The target is an AAA family ATPase from Actinomycetes, possibly a single domain: MLDPRWPARAVLEQAGGGAHGLLDAAALRTPVGRLSEGQRRRLDLAVTLAARPTTLLLDEPTNHLSARLVDELTAMVRDTSAAVVVATHDRQLLRDLADWPRLELGTAG

The starting binder is a nanobody: QVQLQESGGGLVEAGGSLRLSCLGSGLTSSLSNTGWFRQAPGKEREFVASINRRGTTTNYADSVKGRFTISRDNAKNTVYLQMSSLKPEDTAVYYCAGLYYYGSSVWGQGTQVTVSS

Backbone model:
Amino acid sequence: MLDPRWPARAVLEQAGGGAHGLLDAAALRTPVGRLSEGQRRRLDLAVTLAARPTTLLLDEPTNHLSARLVDELTAMVRDTSAAVVVATHDRQLLRDLADWPRLELGTAG
Amino acid sequence: QVQLQESGGGLVEAGGSLRLSCLGSGLTSSLSNTGWFRQAPGKEREFVASINRRGTTTNYADSVKGRFTISRDNAKNTVYLQMSSLKPEDTAVYYCAGLYYYGSSVWGQGTQVTVSS
């Protein structure tokens, strides 16, 4: 649980300093507790990526992101050493990760 | 097991200056990202300033920019807050805090700063 009193930049720096591109400069100066829901979700993802997990499970990670932020997320996901599983319907993300193995769920067979 | 001890608080007239110190002790051999927060009676604890482990990045609340300066001396395991141009609204208990893994914090006991008009 992120302490809501610290500015987002300080939280990212402590986690390892990566993933600044998910937040703009104004958001980085903002205390975590004053971030919008979308900004908080992006901060949580950035902190998770900076922690270099062994396995990373992302459920619809591009919801509410602009195309630029989807590009930033995609780059960060490709740069991690973690084993990453992404559940998504976002067509841009699916194209950008087309070289990854795919599992389609809910197909009758 | 990190312990933080604030010092340097006191009574000062508006327009005056104070320097707060935060001494780290315990098992840590290097300072974490460290910050200062303050809490006036009946209000929530609010962020004032922070400095990263290396001392290369600082953050300030808008209300103190240009008046307060955070710095650190890693050889002394100490973080400082130089407060200048103090105003009555700066009156609060000032807390030093260390920011740790996954955003959790360790806090000092606090030091009272009172700015008289």
């Amino acid at each position: 649980m992120l302490d809501p009193r610290w500015p987002a930049r300080a939280v990212l720096e402590q986690a390892g300093g990566g993933a600044h591109g998910l937040l703009d400069a104004a958001a980085l100066r903002t205390p975590v507790g004053r971030l919008s829901e979308g900004q908080r979700r992006r901060l949580d993802l950035a902190v998770t990526l900076a922690a270099r997990p062994t396995t990373l499970l992302l459920d619809e990670p591009t919801n509410h992101l602009s195309a630029r932020l989807v590009d930033e997320l995609t780059a960060m996901v490709r740069d991690t050493s973690a084993a990453v599983v992404v559940a998504t319907h976002d067509r841009q993300l699916l194209r950008d990760l087309a070289d990854w193995p795919r599992l389609e769920l809910g197909t009758a067979g | 097991q990190v312990q933080l001890q604030e010092s340097g608080g006191g009574l000062v007239e508006a327009g005056g200056s104070l320097r707060l110190s935060c001494l780290g002790s315990g098992l840590t051999s290097s300072l974490s990202n460290t910050g200062w927060f303050r809490q006036a009676p009946g209000k929530e604890r609010e962020f004032v300033a922070s400095i990263n482990r290396r001392g290369t990045t600082t953050n300030y609340a808008d209300s103190v920019k240009g008046r307060f300066t955070i710095s650190r001396d890693n050889a002394k395991n100490t973080v400082y807050l130089q407060m200048s141009s103090l105003k009555p609204e700066d009156t609060a208990v000032y807390y030093c805090a260390g920011l740790y893994y996954y955003g959790s914090s360790v806090w000092g006991q606090g030091t009272q700063v009172t700015v008289s008009s």

The site centres on target residues M1 to A15, where a loop carrying D3, W6 and P7 leads into a helix bearing R9, A10, E13 and Q14. Numbering is sequential along each chain, without an antibody scheme. All structures and outcomes here are computed predictions rather than measurements. Each mutant alters the incumbent, the best binder so far.

## G35D + Y100S

What does G35D + Y100S do, given that G35 grazes target W6 and Y100 grazes target Q14? The pair is predicted to be harmful. No reliable pose emerges, though burying a charge beside W6 could be costly.

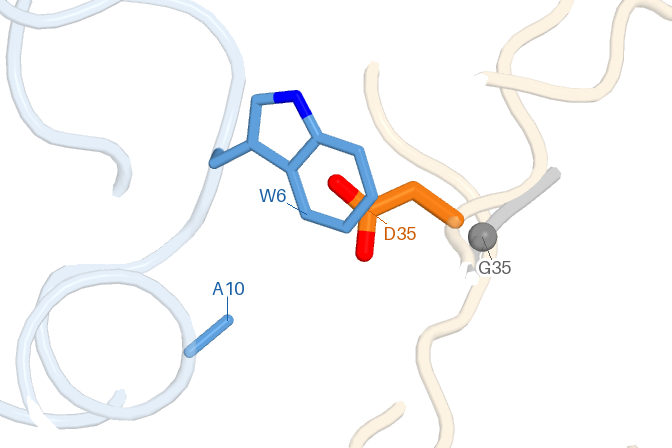
G35D overlaid on the earlier pose, with the old side chain gray, the new one orange, and target W6 and A10 blue. Only one of the repeated predictions is pictured each time, with dashes for its possible hydrogen bonds; only those that persist from model to model count as bonds in the text.

## S32T + S105F

Binder S32 hydrogen-bonds to target Q14, and S105 to target D3 and W6. How does S32T + S105F fare? The modelled interaction gets weaker. Placement is uncertain, but phenylalanine lacks serine's hydrogen-bonding hydroxyl, which may matter.

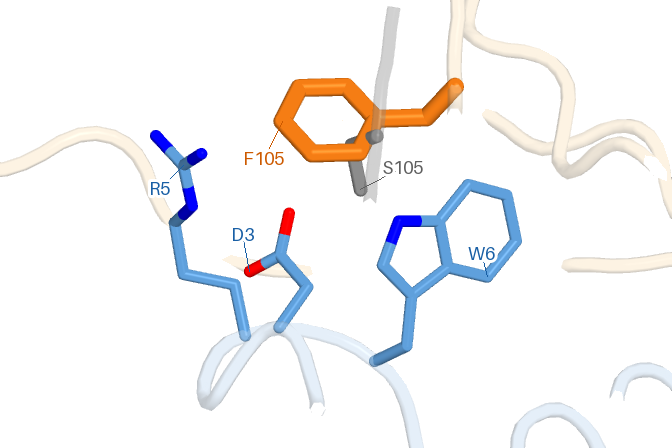
S105F with target D3, R5 and W6.

## T34I

Does T34I matter, when T34 only brushes target W6? It is predicted to be harmless, and the incumbent stays. Isoleucine is equally peripheral, which probably explains the tie.

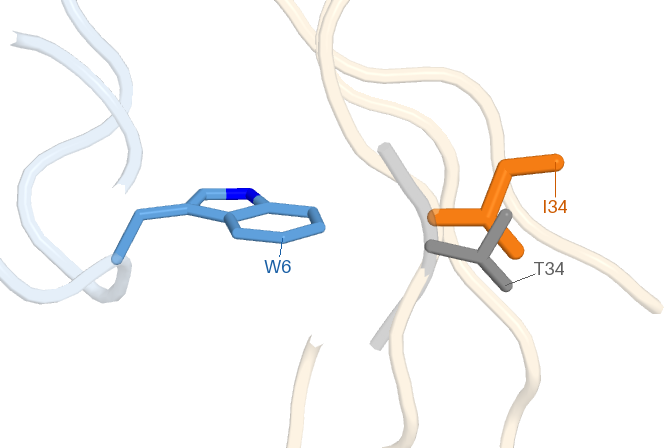
T34I beside target W6.

## G35V + T57Y + A97W + Y100Q

Binder T57 rests against target E13 and A97 against target W6, while G35 and Y100 hardly reach the target. What follows from G35V + T57Y + A97W + Y100Q? The set is predicted to diminish binding. There is no dependable pose, but a tryptophan at 97 could crowd W6.

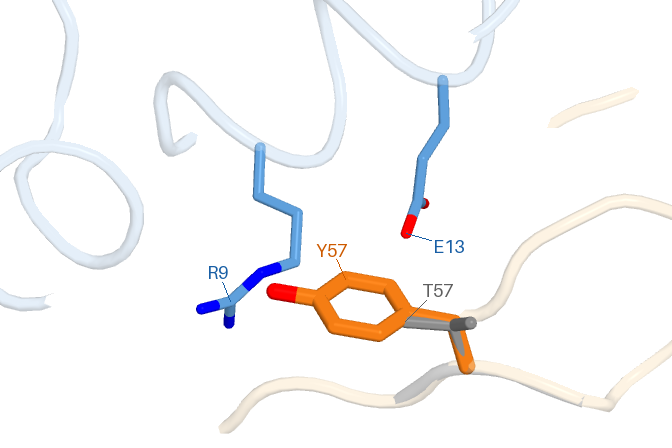
T57Y overlaid on the earlier pose, with target R9 and E13.

## T34N + S50Y + G98M + Y100F

What about T34N + S50Y + G98M + Y100F, at positions that merely skim target W6, A10 or Q14? Predicted binding holds level, so the set is not kept. Binder Y50 lies against target W6, A10 and E13, but T57 loses E13, perhaps cancelling the gain.

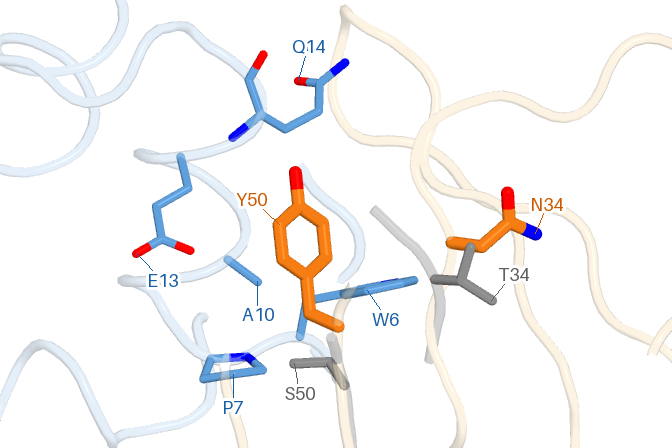
S50Y and T34N with target W6, P7, A10, E13 and Q14.

## G35R + T57S + G98S + Y102F

Binder G35 and G98 graze target W6, T57 contacts target E13, and Y102 skims target M1 and L2. How does G35R + T57S + G98S + Y102F compare? It is predicted to be harmful, with no clear pose. Mutants carrying aspartate, valine or arginine at 35 all lose, suggesting little room there, though none isolates the position.

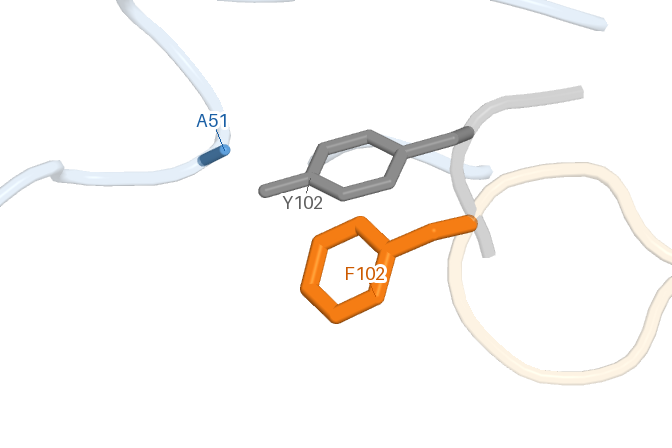
Y102F overlaid on the earlier pose, with target A51.

## N33E + N59I

Binder N33 hydrogen-bonds with target Q14 and the A10 backbone, and N59 with target R9. What does N33E + N59I bring? The modelled interaction gets stronger, making this the incumbent. Those bonds give way to packing: E33 against target W6 and A10, and I59 against target P7, R9 and A10. Isoleucine plausibly suits this largely nonpolar patch, although either replacement could be responsible.

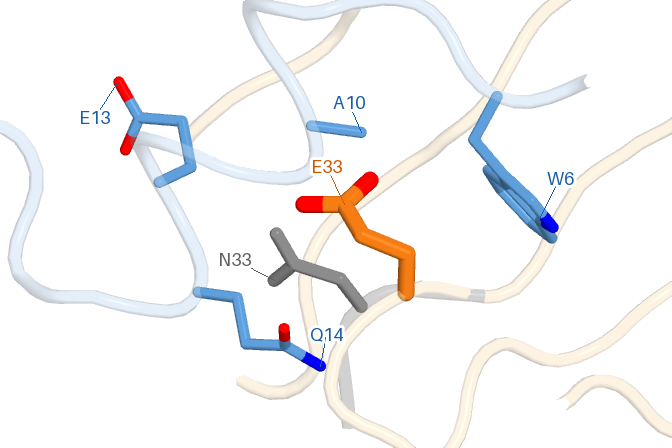
N33E with target W6, A10, E13 and Q14.

## G103F

Binder G103 shares a backbone hydrogen bond with target D3. What happens with G103F? It is predicted to diminish binding. F103 keeps the bond and reaches target L2, V11, Q14 and V47, but binder S104 loses its backbone bond to target M1, and binder D62 leaves target R29. These losses may outweigh the added packing.

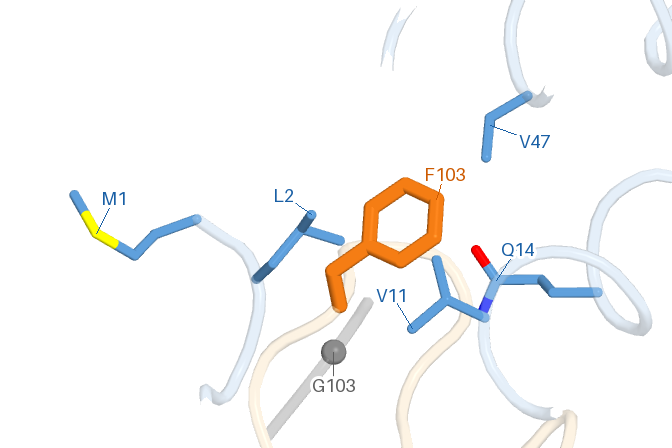
G103F with target M1, L2, V11, Q14 and V47.

## E33L + L99Y

How does E33L + L99Y fare, where both old residues contact target W6 and E33 also meets A10? Predicted binding is about the same, and the incumbent remains. Both new side chains reach target Q14, and Y99 adds V11. Binder Y100 and Y101 lose their backbone bonds to Q14, possibly an even trade.

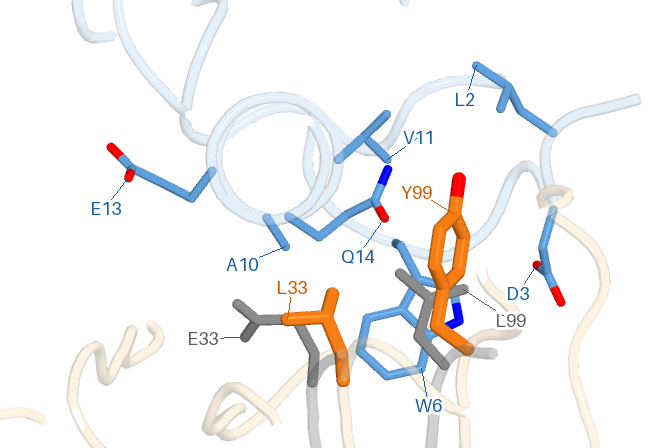
E33L and L99Y with target residues including W6, A10, V11 and Q14.

## T57I + G98A + Y102D + G103F

Binder T57 contacts target E13, G98 grazes target W6, Y102 skims target M1 and Q14, and G103 bonds to the target's D3 backbone. What comes of T57I + G98A + Y102D + G103F? The set is predicted to boost binding and is carried forward. I57 still meets E13, while A98 and D102 remain marginal. F103 gives up the D3 bond and nestles among target L2, V11, Q14, A15 and V47. Since G103F alone loses, its companions seem to accommodate the ring or supply the gain themselves.

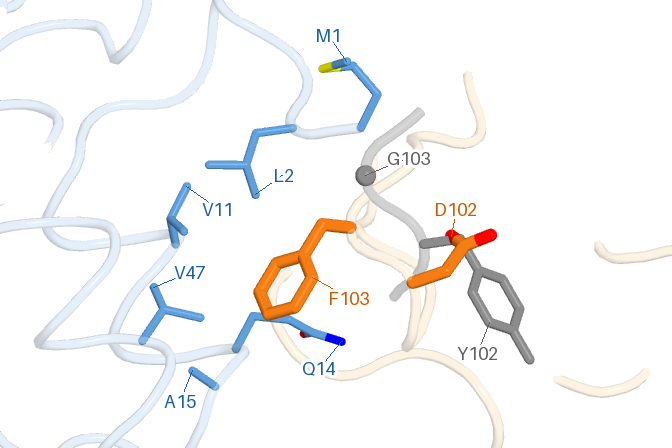
G103F and Y102D with target M1, L2, V11, Q14, A15 and V47.

## S105T

Binder S105 hydrogen-bonds to target D3 and W6. What does S105T change? It is predicted to be helpful and joins the incumbent. T105 drops D3 but keeps the W6 bond and now presses against that residue, as does binder F47. Threonine's extra methyl group probably adds packing while its hydroxyl stays engaged.

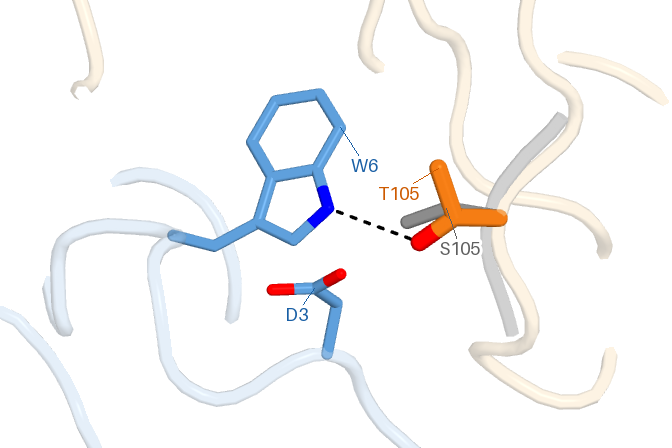
S105T with target D3 and W6.

## L99V + Y101F

With L99 against target W6 and Q14, and Y101 just brushing Q14, how does L99V + Y101F do? The modelled interaction gets far weaker. Both positions keep their partners, but binder T105 no longer packs against W6. The shorter valine may loosen the fit, though the contacts hardly explain so large a drop.

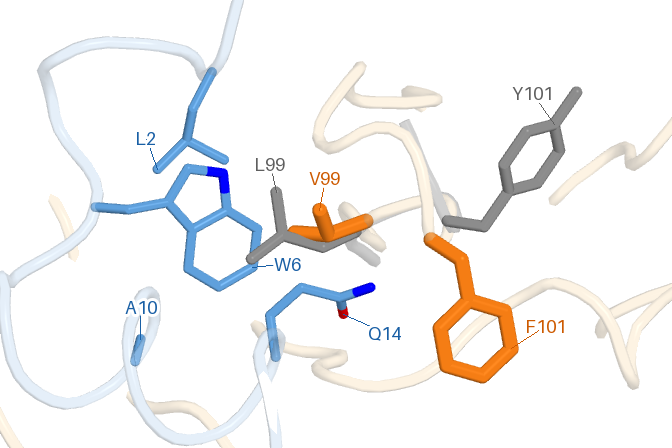
L99V and Y101F with target L2, W6, A10 and Q14.

## Y101W

What is the effect of Y101W, where tyrosine only grazes target Q14? It is predicted to be harmless but is not adopted. Tryptophan makes equally little contact, so this side chain probably contributes little directly.

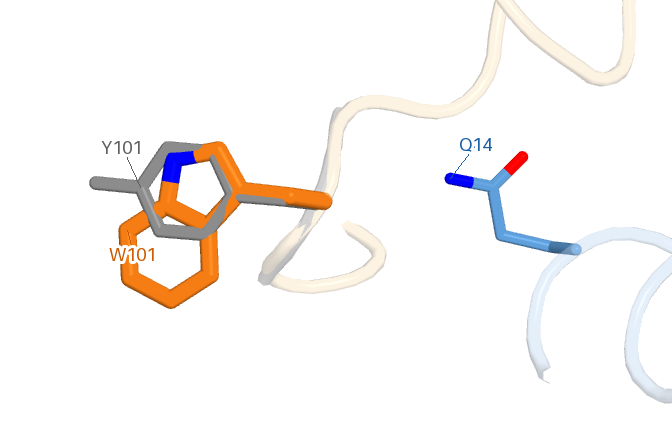
Y101W beside target Q14.

## A97R + T105E

Binder A97 and T105 both lie against target W6, with T105 also hydrogen-bonding to it. Where does A97R + T105E lead? It is predicted to diminish binding sharply, and no trustworthy pose results. Long, charged side chains probably fit poorly around the tryptophan ring.

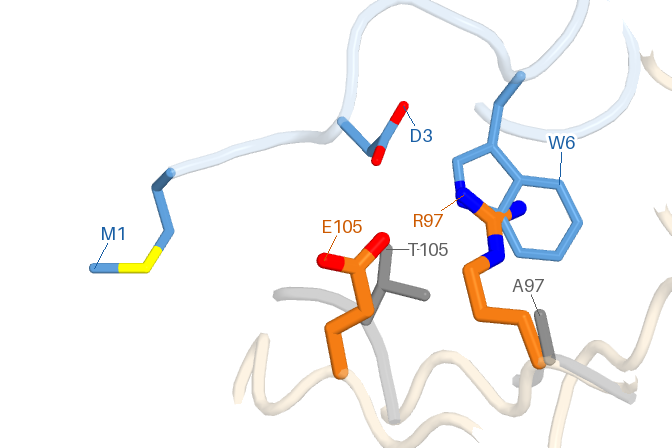
T105E and A97R overlaid on the earlier pose, with target M1, D3 and W6.

## S30L + S32G

Binder S30 has no lasting target contact, and S32 now only skims target Q14. What does S30L + S32G do? The pair is predicted to be helpful and is kept. Contacts stay the same and do not explain the gain, although glycine might let the loop settle differently.

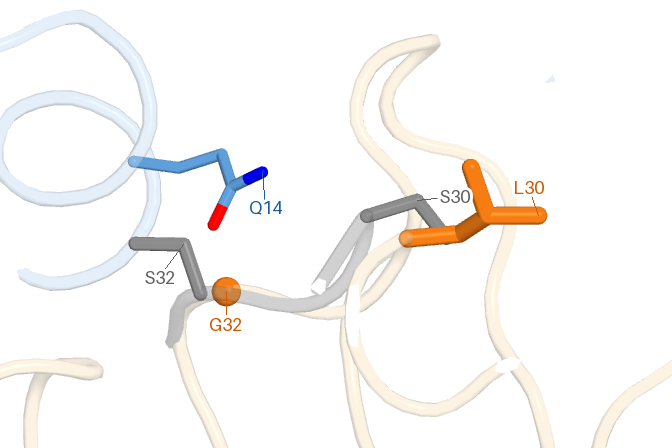
S32G and S30L with target Q14.

## G32S + E33N + I59N + A98G

Binder G32 and A98 are marginal, E33 meets target A10 and Q14, and I59 meets target R9 and A10. What if G32S + E33N + I59N + A98G restores the starting residues? The modelled interaction gets much weaker. S32, N33 and N59 hydrogen-bond to target Q14, E13 and R9 respectively. However, binder F47 loses target W6, F103 loses target A15, and D62 loses its salt bridge to target R29. Exposed hydrogen bonds, which compete with water, may be poor compensation.

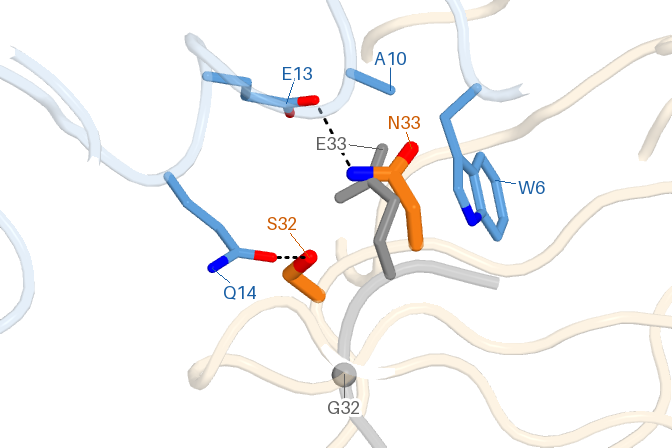
E33N and G32S with target W6, A10, E13 and Q14.

## A97N + L99V

How does A97N + L99V fare, when both old residues contact target W6 and L99 also meets Q14? It is predicted to be very harmful, leaving the pose unresolved. Both mutants carrying L99V fall steeply, hinting that leucine's reach matters, though the polar N97 may share the blame.

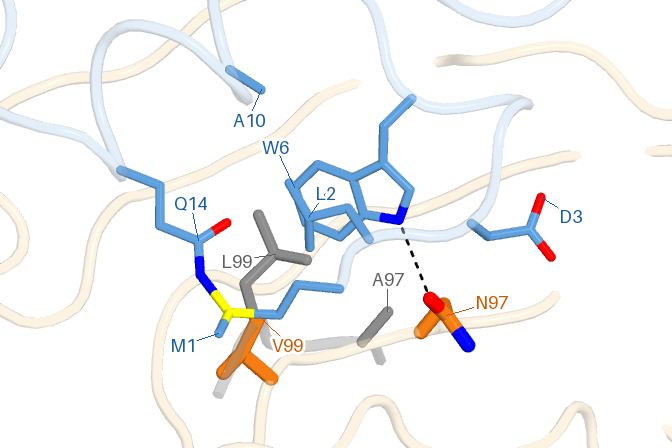
L99V and A97N with target residues including D3, W6, A10 and Q14.

## G32W + A97T

Binder G32 brushes target Q14, while A97 sits against target W6. What results from G32W + A97T? The pair is predicted to diminish binding greatly. W32 stays peripheral and T97 still meets W6, so contacts offer no explanation. Crowding at 97 or lost flexibility at 32 is possible.

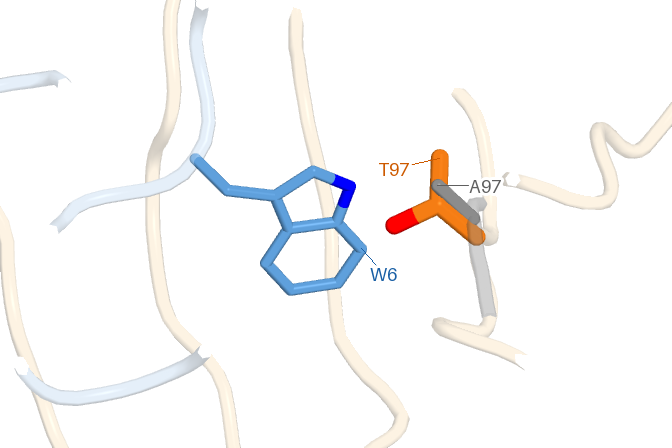
A97T beside target W6.

## I59N + D102F

Binder I59 lies against target R9 and A10, and D102 has no regular partner. What about I59N + D102F? The modelled interaction gets weaker. N59 keeps only R9, and binder D62 loses its salt bridge to target R29. F102 gains a backbone bond to target Q14 as binder Y100 loses its own. Both mutants restoring N59 lose that bridge, suggesting isoleucine helps seat this edge.

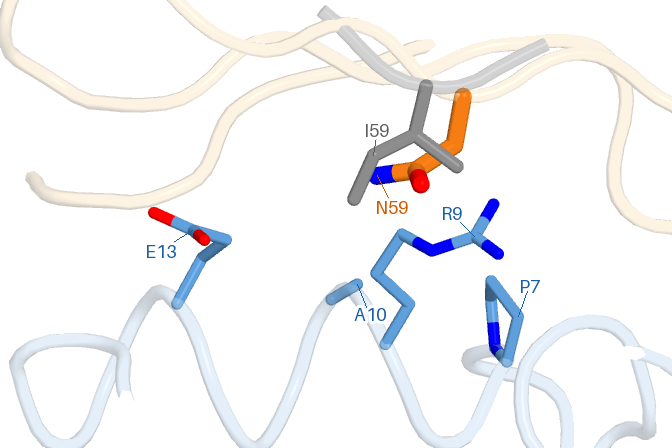
I59N with target P7, R9, A10 and E13.

## What the target wants

The best design carries S30L + S32G + N33E + T57I + I59 in place of N59 + G98A + Y102D + G103F + S105T: QVQLQESGGGLVEAGGSLRLSCLGSGLTSLLGETGWFRQAPGKEREFVASINRRGTITIYADSVKGRFTISRDNAKNTVYLQMSSLKPEDTAVYYCAALYYDFSTVWGQGTQVTVSS

Its predicted binding is far better than the starting design's, with moderate confidence in the modelled interface.

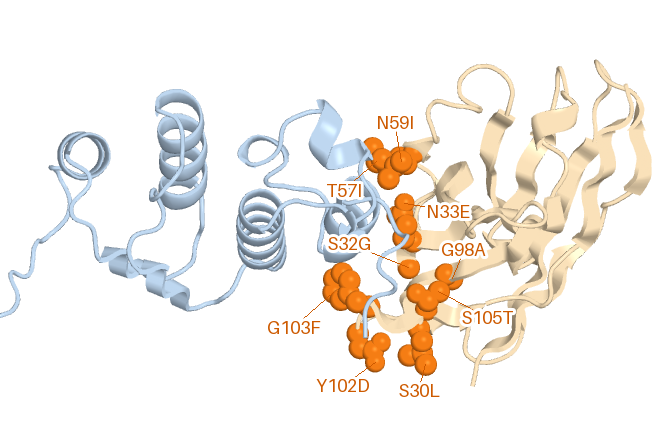
The final complex, with the target pale blue, the binder pale orange, and side chains that differ from the start as orange spheres.

The predictions favor a snug, mostly nonpolar enclosure for target W6, built from binder F37, F47, a small A97, L99 and T105. Threonine at 105, offering both a hydroxyl and a methyl group, is the only gain isolated to one replacement.

Along the target helix, they favor binder I57 against E13, I59 against R9 and A10, and F103 against V11, Q14 and A15, although that ring succeeds only alongside other replacements. Binder positions 33 and 100 hold target Q14 through their backbones, and their side chains appear more negotiable. The binder's acidic D62 pairs with target R29.

The predictions argue against enlarging binder G35 or A97, shortening L99, returning 59 to asparagine, or placing a bulky or charged residue at 105, though each warning rests on combined replacements.